# Mutating a minibinder against trehalose 6-phosphate phosphatase

The target is trehalose 6-phosphate phosphatase from Corynebacterium.

Target sequence: MTYASAADITSALSRVAAVQTLLVVSDFDGTLAGFSTEALNVPVNRESINALMELGTVAGTHSAILSGRHLAGLQQVAGEVGGIQLVGSHGAEGIELTDSQAALLDSLTAELDALIDGIDGAFIEHKPVHRVLHYRKVSPELHDDLVARARSLEAEGVHVTHGKCIEEFSVVDVTKGTWISQARDRYNADAVVFLGDDFTDENGMRALGPNDLGVRVGEGETLAHLRVPDLEAVEALLKELLQMRRTVLPA

Starting binder: MSYLEFKLRKYIISGSSDSDALEYLGRAYLRENGFDDEEYEELFSETATDTEAAEKILELVESR

Co-folded model of the target and the binder:
């Protein structure tokens, strides 16, 4: 996929800007902000943030930032974001576990602790809705059996993601993609615009349908409908979308 | 900051568990800076987590 022309962008925006209810969701780092060696002090594109804030003031239009950052860190780096919904931890932050899910997480933790008991080099990392089995430091001859036993803990309501020397367990089915699908339903959105720049954003792109608009920033394989080169192209796209929404749905 | 350094720092900040992404970014970034795949293997084996490995890769390049 080559970078979209101005005409391609205008054509795609004209389609989604015409709907009654529009949800605009953007990643933060690499999409609305550049990066620095200081993780909590990044060069935010203030014009892009302002466009998202203004989009949220238009009737039937909702805006969100959906980031891998923890919510507190996202709030710190984003600055003033009035009217934009901030969502941290790839969509997982702010989820309240049901009593059933909390009990399942506790049971899973006990089972994982028992599973690794007496196995040198194995440990369980605790995240709010995940448990991660780390086995990189475990003797290689034990890996296949450990993994098979860990994967047998997959059950109703427990999801397992496999990686190199890790098995990640979750008691919720939350990714950027599932967050987008839930937000579509919550807002009764007729279309979703989603912008992102990396692998975790492709999960969000996969949640989009033919009436939606996915925008990939930069290089790499993508399921997005359009590709744009940089932060300045994102800014221009958001400003054009804002202008079109104001024309169709005056504030 | 190079594109690969940027992606690797984003990987750390996001607390990613995508081990294929780490291996790709880590090897590419080390090679861009004159290190070889053996250096990646050593850093991977010395660390307990992918985030720790990513941090060590950045430190190695910065210490040069």
């Amino acid at each position: 996929m080559t970078y979209a022309s101005a005409a391609d962008i205008t054509s795609a925006l004209s389609r989604v800007a015409a709907v009654q209810t529009l949800l605009v969701v953007s990643d933060f780092d690499g999409t609305l902000a550049g990066f620095s060696t200081e993780a909590l002090n990044v060069p935010v594109n203030r014009e892009s943030i302002n466009a998202l804030m203004e989009l949220g003031t238009v009737a039937g239009t909702h805006s969100a930032i959906l980031s891998g950052r923890h919510l507190a860190g996202l709030q710190q780096v984003a600055g003033e974001v009035g009217g934009i919904q901030l969502v941290g931890s790839h969509g997982a932050e702010g989820i309240e576990l049901t009593d059933s899910q909390a009990a399942l997480l506790d049971s899973l933790t006990a089972e994982l602790d028992a599973l690794i008991d007496g196995i040198d080099g194995a440990f369980i990392e605790h995240k709010p809705v995940h448990r991660v089995l780390h086995y990189r430091k475990v003797s290689p001859e034990l890996h296949d059996d450990l993994v098979a036993r860990a994967r047998s803990l997959e059950a109703e309501g427990v999801h397992v993601t496999h990686g190199k020397c890790i098995e990640e367990f979750s008691v919720v089915d939350v990714t950027k993609g599932t967050w987008i699908s839930q937000a579509r339903d919550r807002y009764n959105a007729d279309a979703v615009v989603f912008l992102g720049d990396d692998f975790t954003d492709e999960n969000g792109m996969r949640a989009l349908g033919p009436n939606d608009l996915g925008v990939r920033v930069g290089e790499g394989e993508t399921l997005a409908h359009l590709r744009v080169p940089d932060l300045e192209a994102v800014e221009a796209l958001l400003k054009e979308l804002l202008q079109m929404r104001r024309t169709v749905l005056p504030a | 900051m190079s594109y690969l350094e940027f992606k690797l720092r984003k990987y750390i900040i996001s607390g990613s568990s995508d081990s294929d992404a780490l291996e790709y970014l880590g090897r590419a970034y080390l090679r861009e800076n004159g290190f070889d795949d053996e250096e990646y293997e050593e850093l991977f084996s010395e660390t307990a987590t992918d985030t720790e490995a990513a941090e060590k890769i950045l430190e190695l390049v910065e210490s040069r």

All structures and effects described here are computed predictions, not measurements.

## Trial 1

The binder's arginine 9 goes to leucine and alanine 48 to phenylalanine. Arg9, in helix 1, rests against target Thr37, and Ala48, in a loop, against target Phe123. As a result of these mutations, predicted affinity decreases. The variant has no reliable docked position, and either change could be responsible.

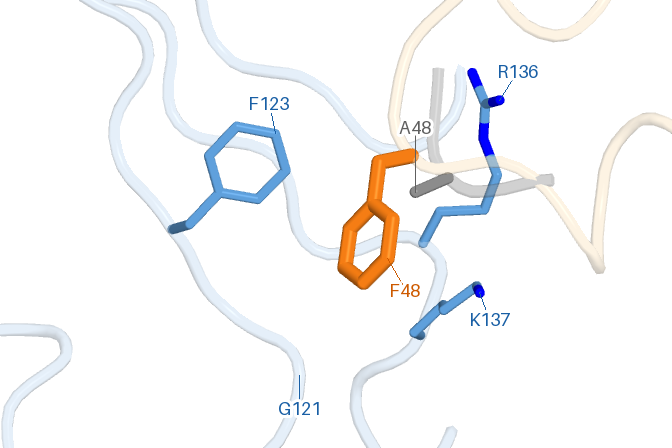
Alanine 48 to phenylalanine near target Phe123, Arg136 and Lys137, with the old side chain gray, the new one orange and the target blue. Each close-up shows one of several predicted models, with close polar atoms joined by dashes; the text counts only contacts that most of the models share.

## Trial 2

Serine 19 to glycine alters helix 2, where the serine touches target Gly163 and Lys164 and hydrogen-bonds to the Lys164 backbone. The variant is likely a poorer binder than its parent, the best design so far. Its placement is uncertain, but glycine lacks the hydroxyl and may also loosen the helix.

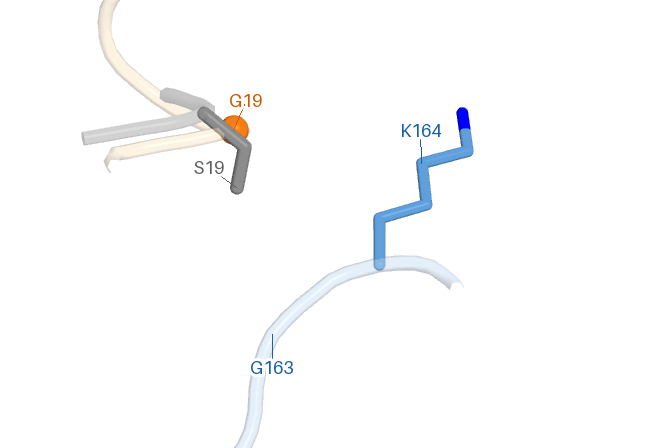
Serine 19 to glycine beside target Gly163 and Lys164.

## Trial 3

Alanine 48 to isoleucine enlarges the side chain facing target Phe123. Under this mutation, the modelled interface becomes weaker. No dependable complex emerges, perhaps because the loop has little room for a branched residue.

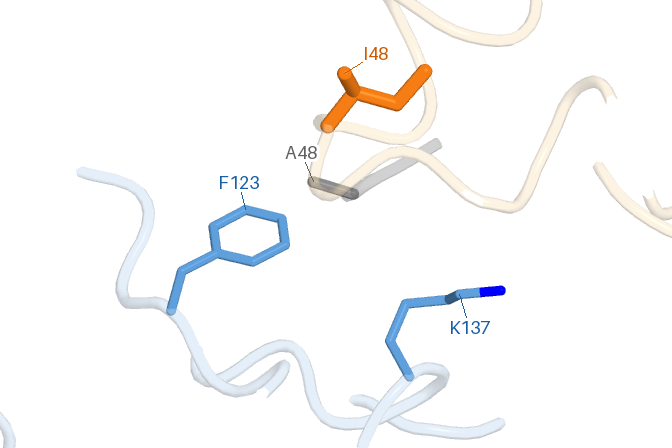
Alanine 48 to isoleucine near target Phe123 and Lys137.

## Trial 4

This trial combines lysine 10 to glutamate, alanine 21 to leucine and aspartate 50 to alanine. Lys10 forms salt bridges with target Asp27, Asp197 and Asp198. Ala21 touches target Phe199, and Asp50 pairs with target Arg136.

Predicted recognition of the target is far poorer, and the binding mode is unresolved. Placing glutamate among aspartates is a plausible cause, although the other mutations may contribute.

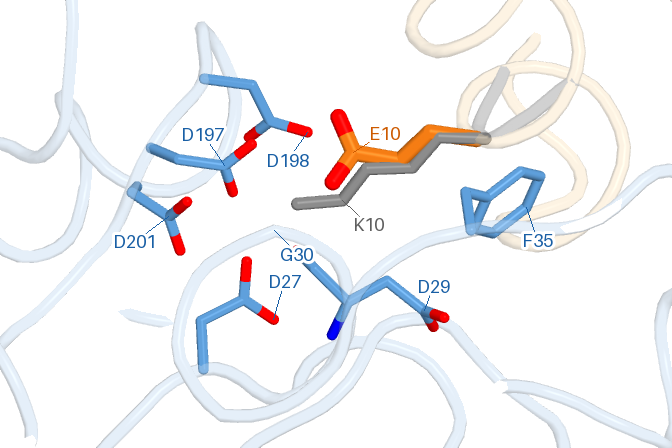
Lysine 10 to glutamate, overlaid on the parent's pose, among target Asp27, Asp29, Asp197 and Asp198.

## Trial 5

Methionine 1 goes to arginine, lysine 7 to valine and arginine 9 to glutamate. Met1 lies along target Phe35, Ser36 and Thr37, Lys7 forms a salt bridge and a hydrogen bond with target Asp197, and Arg9 touches target Thr37.

This variant is predicted to be a much weaker binder than the parent, with no settled orientation. Helix 1 may miss its positive charge beside the acidic patch, but the mutations cannot be separated.

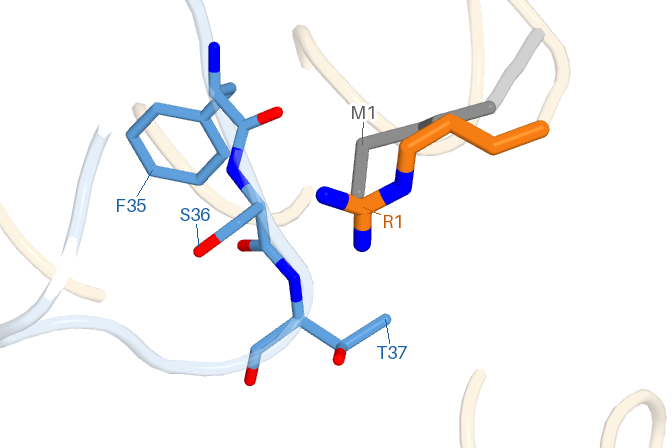
Methionine 1 to arginine, overlaid on the parent's pose, by target Phe35, Ser36 and Thr37.

## Trial 6

Phenylalanine 6 to histidine changes a ring in helix 1 that contacts target Gly30 and Phe35. Predicted affinity holds. His6 keeps only the Phe35 contact, and binder Ala21 loses touch with target Phe199. Position 6 seems not to need a hydrophobic ring, but the parent is retained.

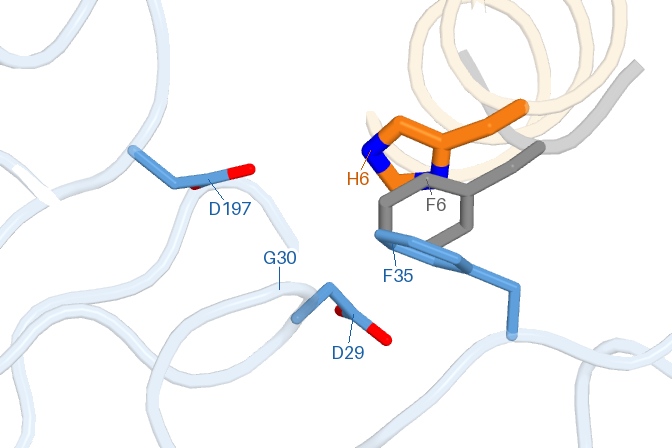
Phenylalanine 6 to histidine near target Gly30 and Phe35.

## Trial 7

The mutations are isoleucine 13 to aspartate, phenylalanine 44 to tryptophan and threonine 47 to glutamine. Ile13, in helix 1, sits against target Ala39 and Arg69. Phe44, in helix 3, lies on target Arg136 and Lys164, and both it and Thr47 hydrogen-bond to that arginine.

The result is likely a far poorer binder than the parent, and it cannot be docked with confidence. Burying a charge at position 13 could be costly, as could disturbing the contacts with Arg136.

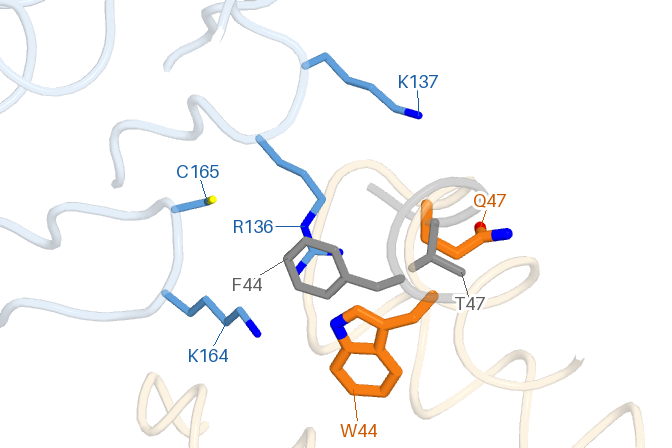
Phenylalanine 44 to tryptophan and threonine 47 to glutamine near target Arg136 and Lys164.

## Trial 8

Isoleucine 13 goes to tryptophan, phenylalanine 44 to tyrosine and glutamate 46 to glutamine. Ile13 meets target Ala39 and Arg69, Phe44 meets target Arg136 and Lys164, and the Glu46 backbone hydrogen-bonds to target Lys137. Under these mutations, the modelled interface becomes stronger, and the variant is the new parent.

Trp13 keeps the old contacts and also reaches target Asp29, Ser36, Glu38 and Val42. Tyr44 adds a side-chain hydrogen bond to Arg136. Gln46 only grazes Lys137, and binder Ser17 loses its bond to target Lys127. Broader packing and the new hydroxyl may outweigh these losses, though neither is tested alone.

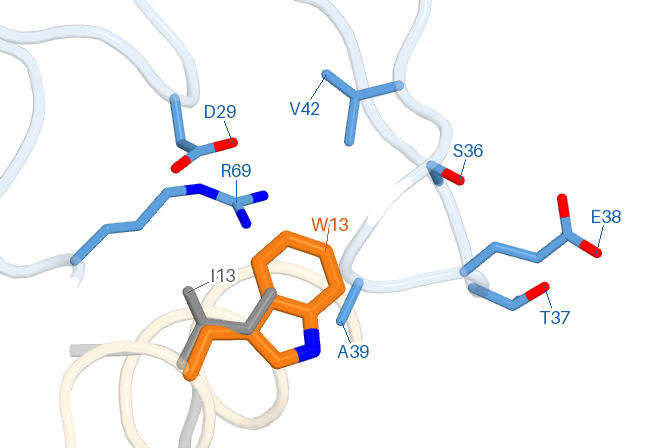
Isoleucine 13 to tryptophan among target Asp29, Ala39, Val42 and Arg69.

## Trial 9

Tryptophan 13 goes to glycine, serine 17 to tryptophan and threonine 49 to tryptophan. Trp13 covers the target surface around Ala39 and Arg69, and Ser17 hydrogen-bonds to target Glu168. Thr49 nestles against target Phe123 and His134, its backbone bonded to Arg136.

Recognition is computed to be far poorer, with no trustworthy pose. The variant probably leaves a gap at one site while crowding others.

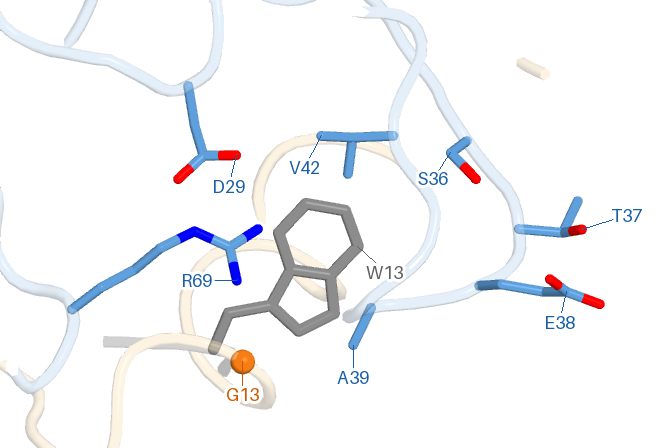
Tryptophan 13 to glycine near target Ala39, Val42 and Arg69.

## Trial 10

This trial makes lysine 7 to tyrosine, serine 16 to glycine and tyrosine 44 to phenylalanine. Lys7 now pairs with target Asp197 and Asp198, Ser16 has no lasting target contact, and Tyr44 hydrogen-bonds to target Arg136. The variant is predicted to be a weaker binder than the parent.

Tyr7 bonds to the Asp197 backbone but forms no salt bridges, and Phe44 lacks the side-chain bond to Arg136. Binder Gly15 and Ser17 lose their bonds to target Lys127 and Glu168, possibly because Gly16 loosens their loop. Any of these losses could matter.

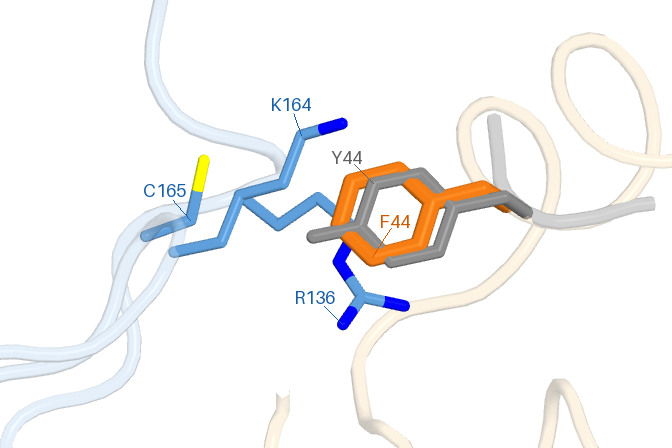
Tyrosine 44 to phenylalanine beside target Arg136 and Lys164.

## Trial 11

Alanine 48 to lysine replaces the methyl group against target Phe123. As a result, predicted affinity decreases. Lys48 touches Phe123 and also target Lys137, where like charges may repel. Since isoleucine also fares poorly, size may be the shared problem.

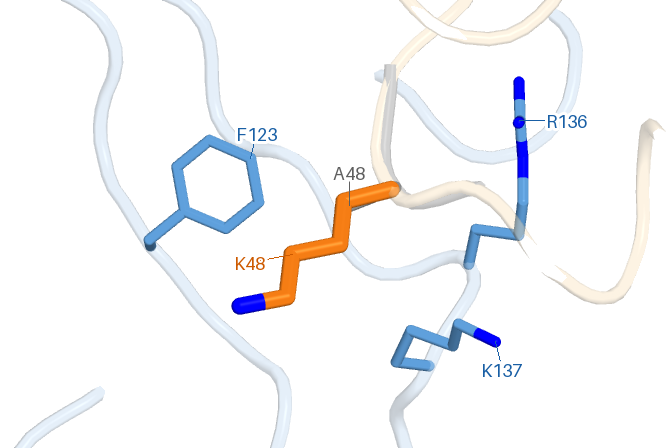
Alanine 48 to lysine near target Phe123 and Lys137.

## Trial 12

Lysine 7 to arginine changes the group that pairs with target Asp197 and Asp198. The variant is likely on par with the parent, which stays. Arg7 keeps the Asp198 salt bridge and touches target Phe199, but leaves Asp197 and approaches the like-charged target Arg216. Binder Ser17 regains its bond to target Lys127. Gains and losses appear to cancel.

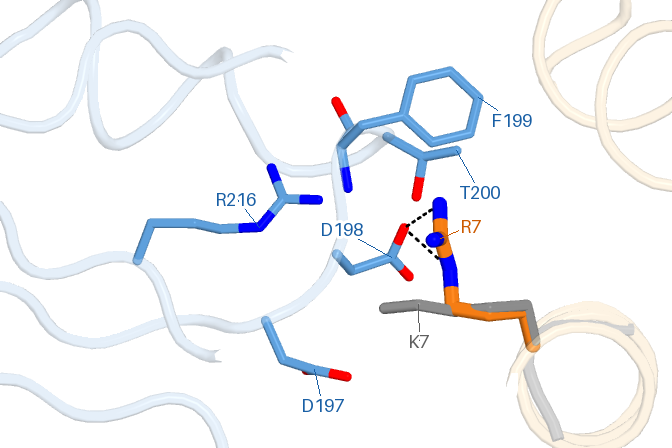
Lysine 7 to arginine near target Asp197, Asp198, Phe199 and Arg216.

## Trial 13

Glycine 15 to serine alters a loop residue whose backbone hydrogen-bonds to target Lys127. The modelled interface becomes neither stronger nor weaker, and the parent is kept. The bond survives, as it needs no side chain, and serine adds no contact.

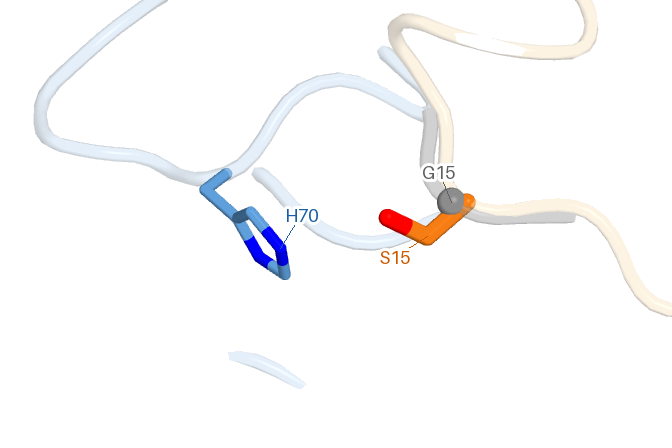
Glycine 15 to serine near target His70.

## Trial 14

Methionine 1 to glutamine changes the terminal residue lying on target Phe35, Ser36 and Thr37. Predicted recognition is intact, and the parent is unchanged. Gln1 merely brushes Phe35 and Thr37, suggesting that this packing contributes little.

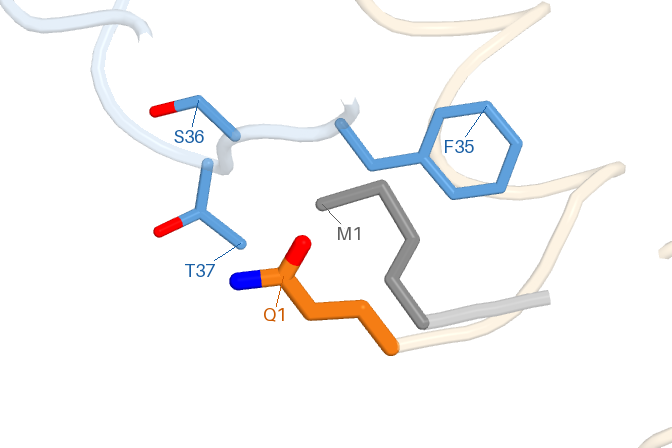
Methionine 1 to glutamine by target Phe35, Ser36 and Thr37.

## Trial 15

Glycine 15 goes to phenylalanine and threonine 51 to valine. Gly15 offers only its backbone bond to target Lys127, while Thr51, in helix 4, has no persistent target contact. This variant is predicted to be a stronger binder than the parent and replaces it.

Phe15 preserves the bond and rests against target His70, a contact serine does not make. That packing is the likelier explanation, but Val51, though still without a steady contact, could act indirectly.

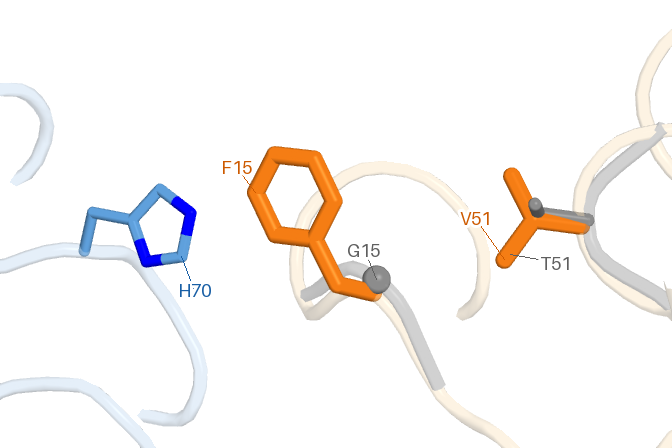
Glycine 15 to phenylalanine and threonine 51 to valine, with target His70.

## Trial 16

Phenylalanine 6 to aspartate replaces a ring that now touches target Asp29, Gly30 and Phe35. As a result, predicted affinity increases, and the mutation is kept.

Asp6 contacts only Phe35. Binder Arg9 gains a hydrogen bond to the backbone of target Ser36, and binder Lys10 and Trp13 gain packing on Phe35, although Trp13 leaves target Ser36 and Glu38. A smaller residue may let helix 1 settle differently. The contacts do not explain why an acid suits this acidic neighborhood.

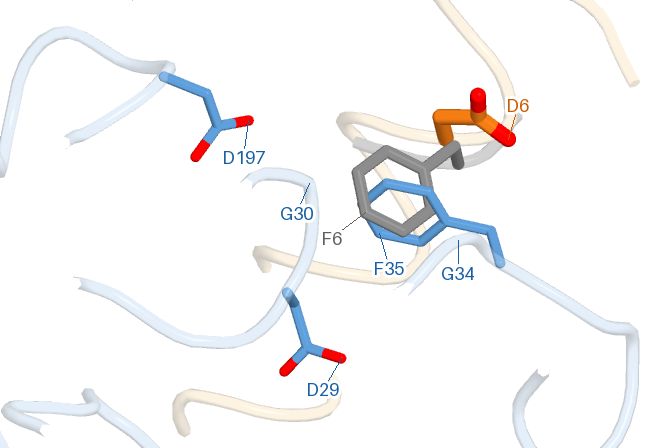
Phenylalanine 6 to aspartate near target Asp29, Gly30 and Phe35.

## What the target wants from a binder

The best design carries Asp6, Trp13, Phe15, Tyr44, Gln46 and Val51. Its interface is modelled with confidence, and it is predicted to bind far better than the starting binder.

Final binder: MSYLEDKLRKYIWSFSSDSDALEYLGRAYLRENGFDDEEYEELYSQTATDVEAAEKILELVESR

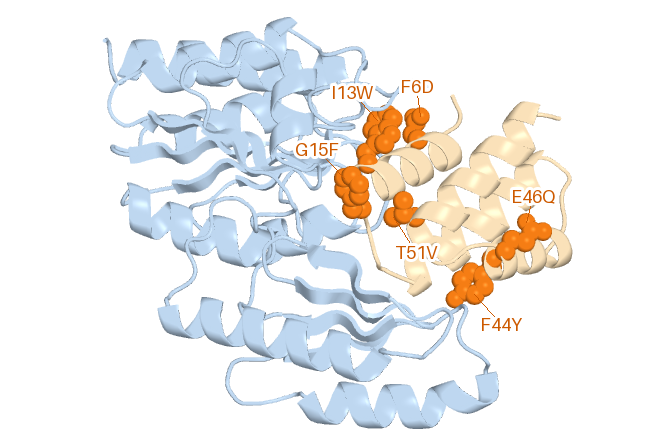
The final complex, with the target pale blue, the binder pale orange and the mutated side chains as orange spheres.

The predictions favor positive charge facing the target's acidic cluster. Binder Lys10 pairs with target Asp27, Asp197, Asp198 and Asp201, with lysine or arginine beside it at position 7. They also favor aromatic residues: Trp13 against target Phe35, Ala39, Val42 and Arg69, Phe15 against target His70, and Tyr44 against target Arg136. That arginine also holds binder Thr47, Thr49 and Asp50 through polar bonds. Support for these choices comes mostly from combined mutations.

Single mutations favor keeping binder Ser19 against target Lys164 and the small Ala48 against target Phe123. Aspartate outperforms phenylalanine at position 6, while position 1 accepts glutamine. The predictions argue against glycine at 19 and larger residues at 48 and, less directly, against removing the positive charge at 7 or 10 or placing glycine or aspartate at 13.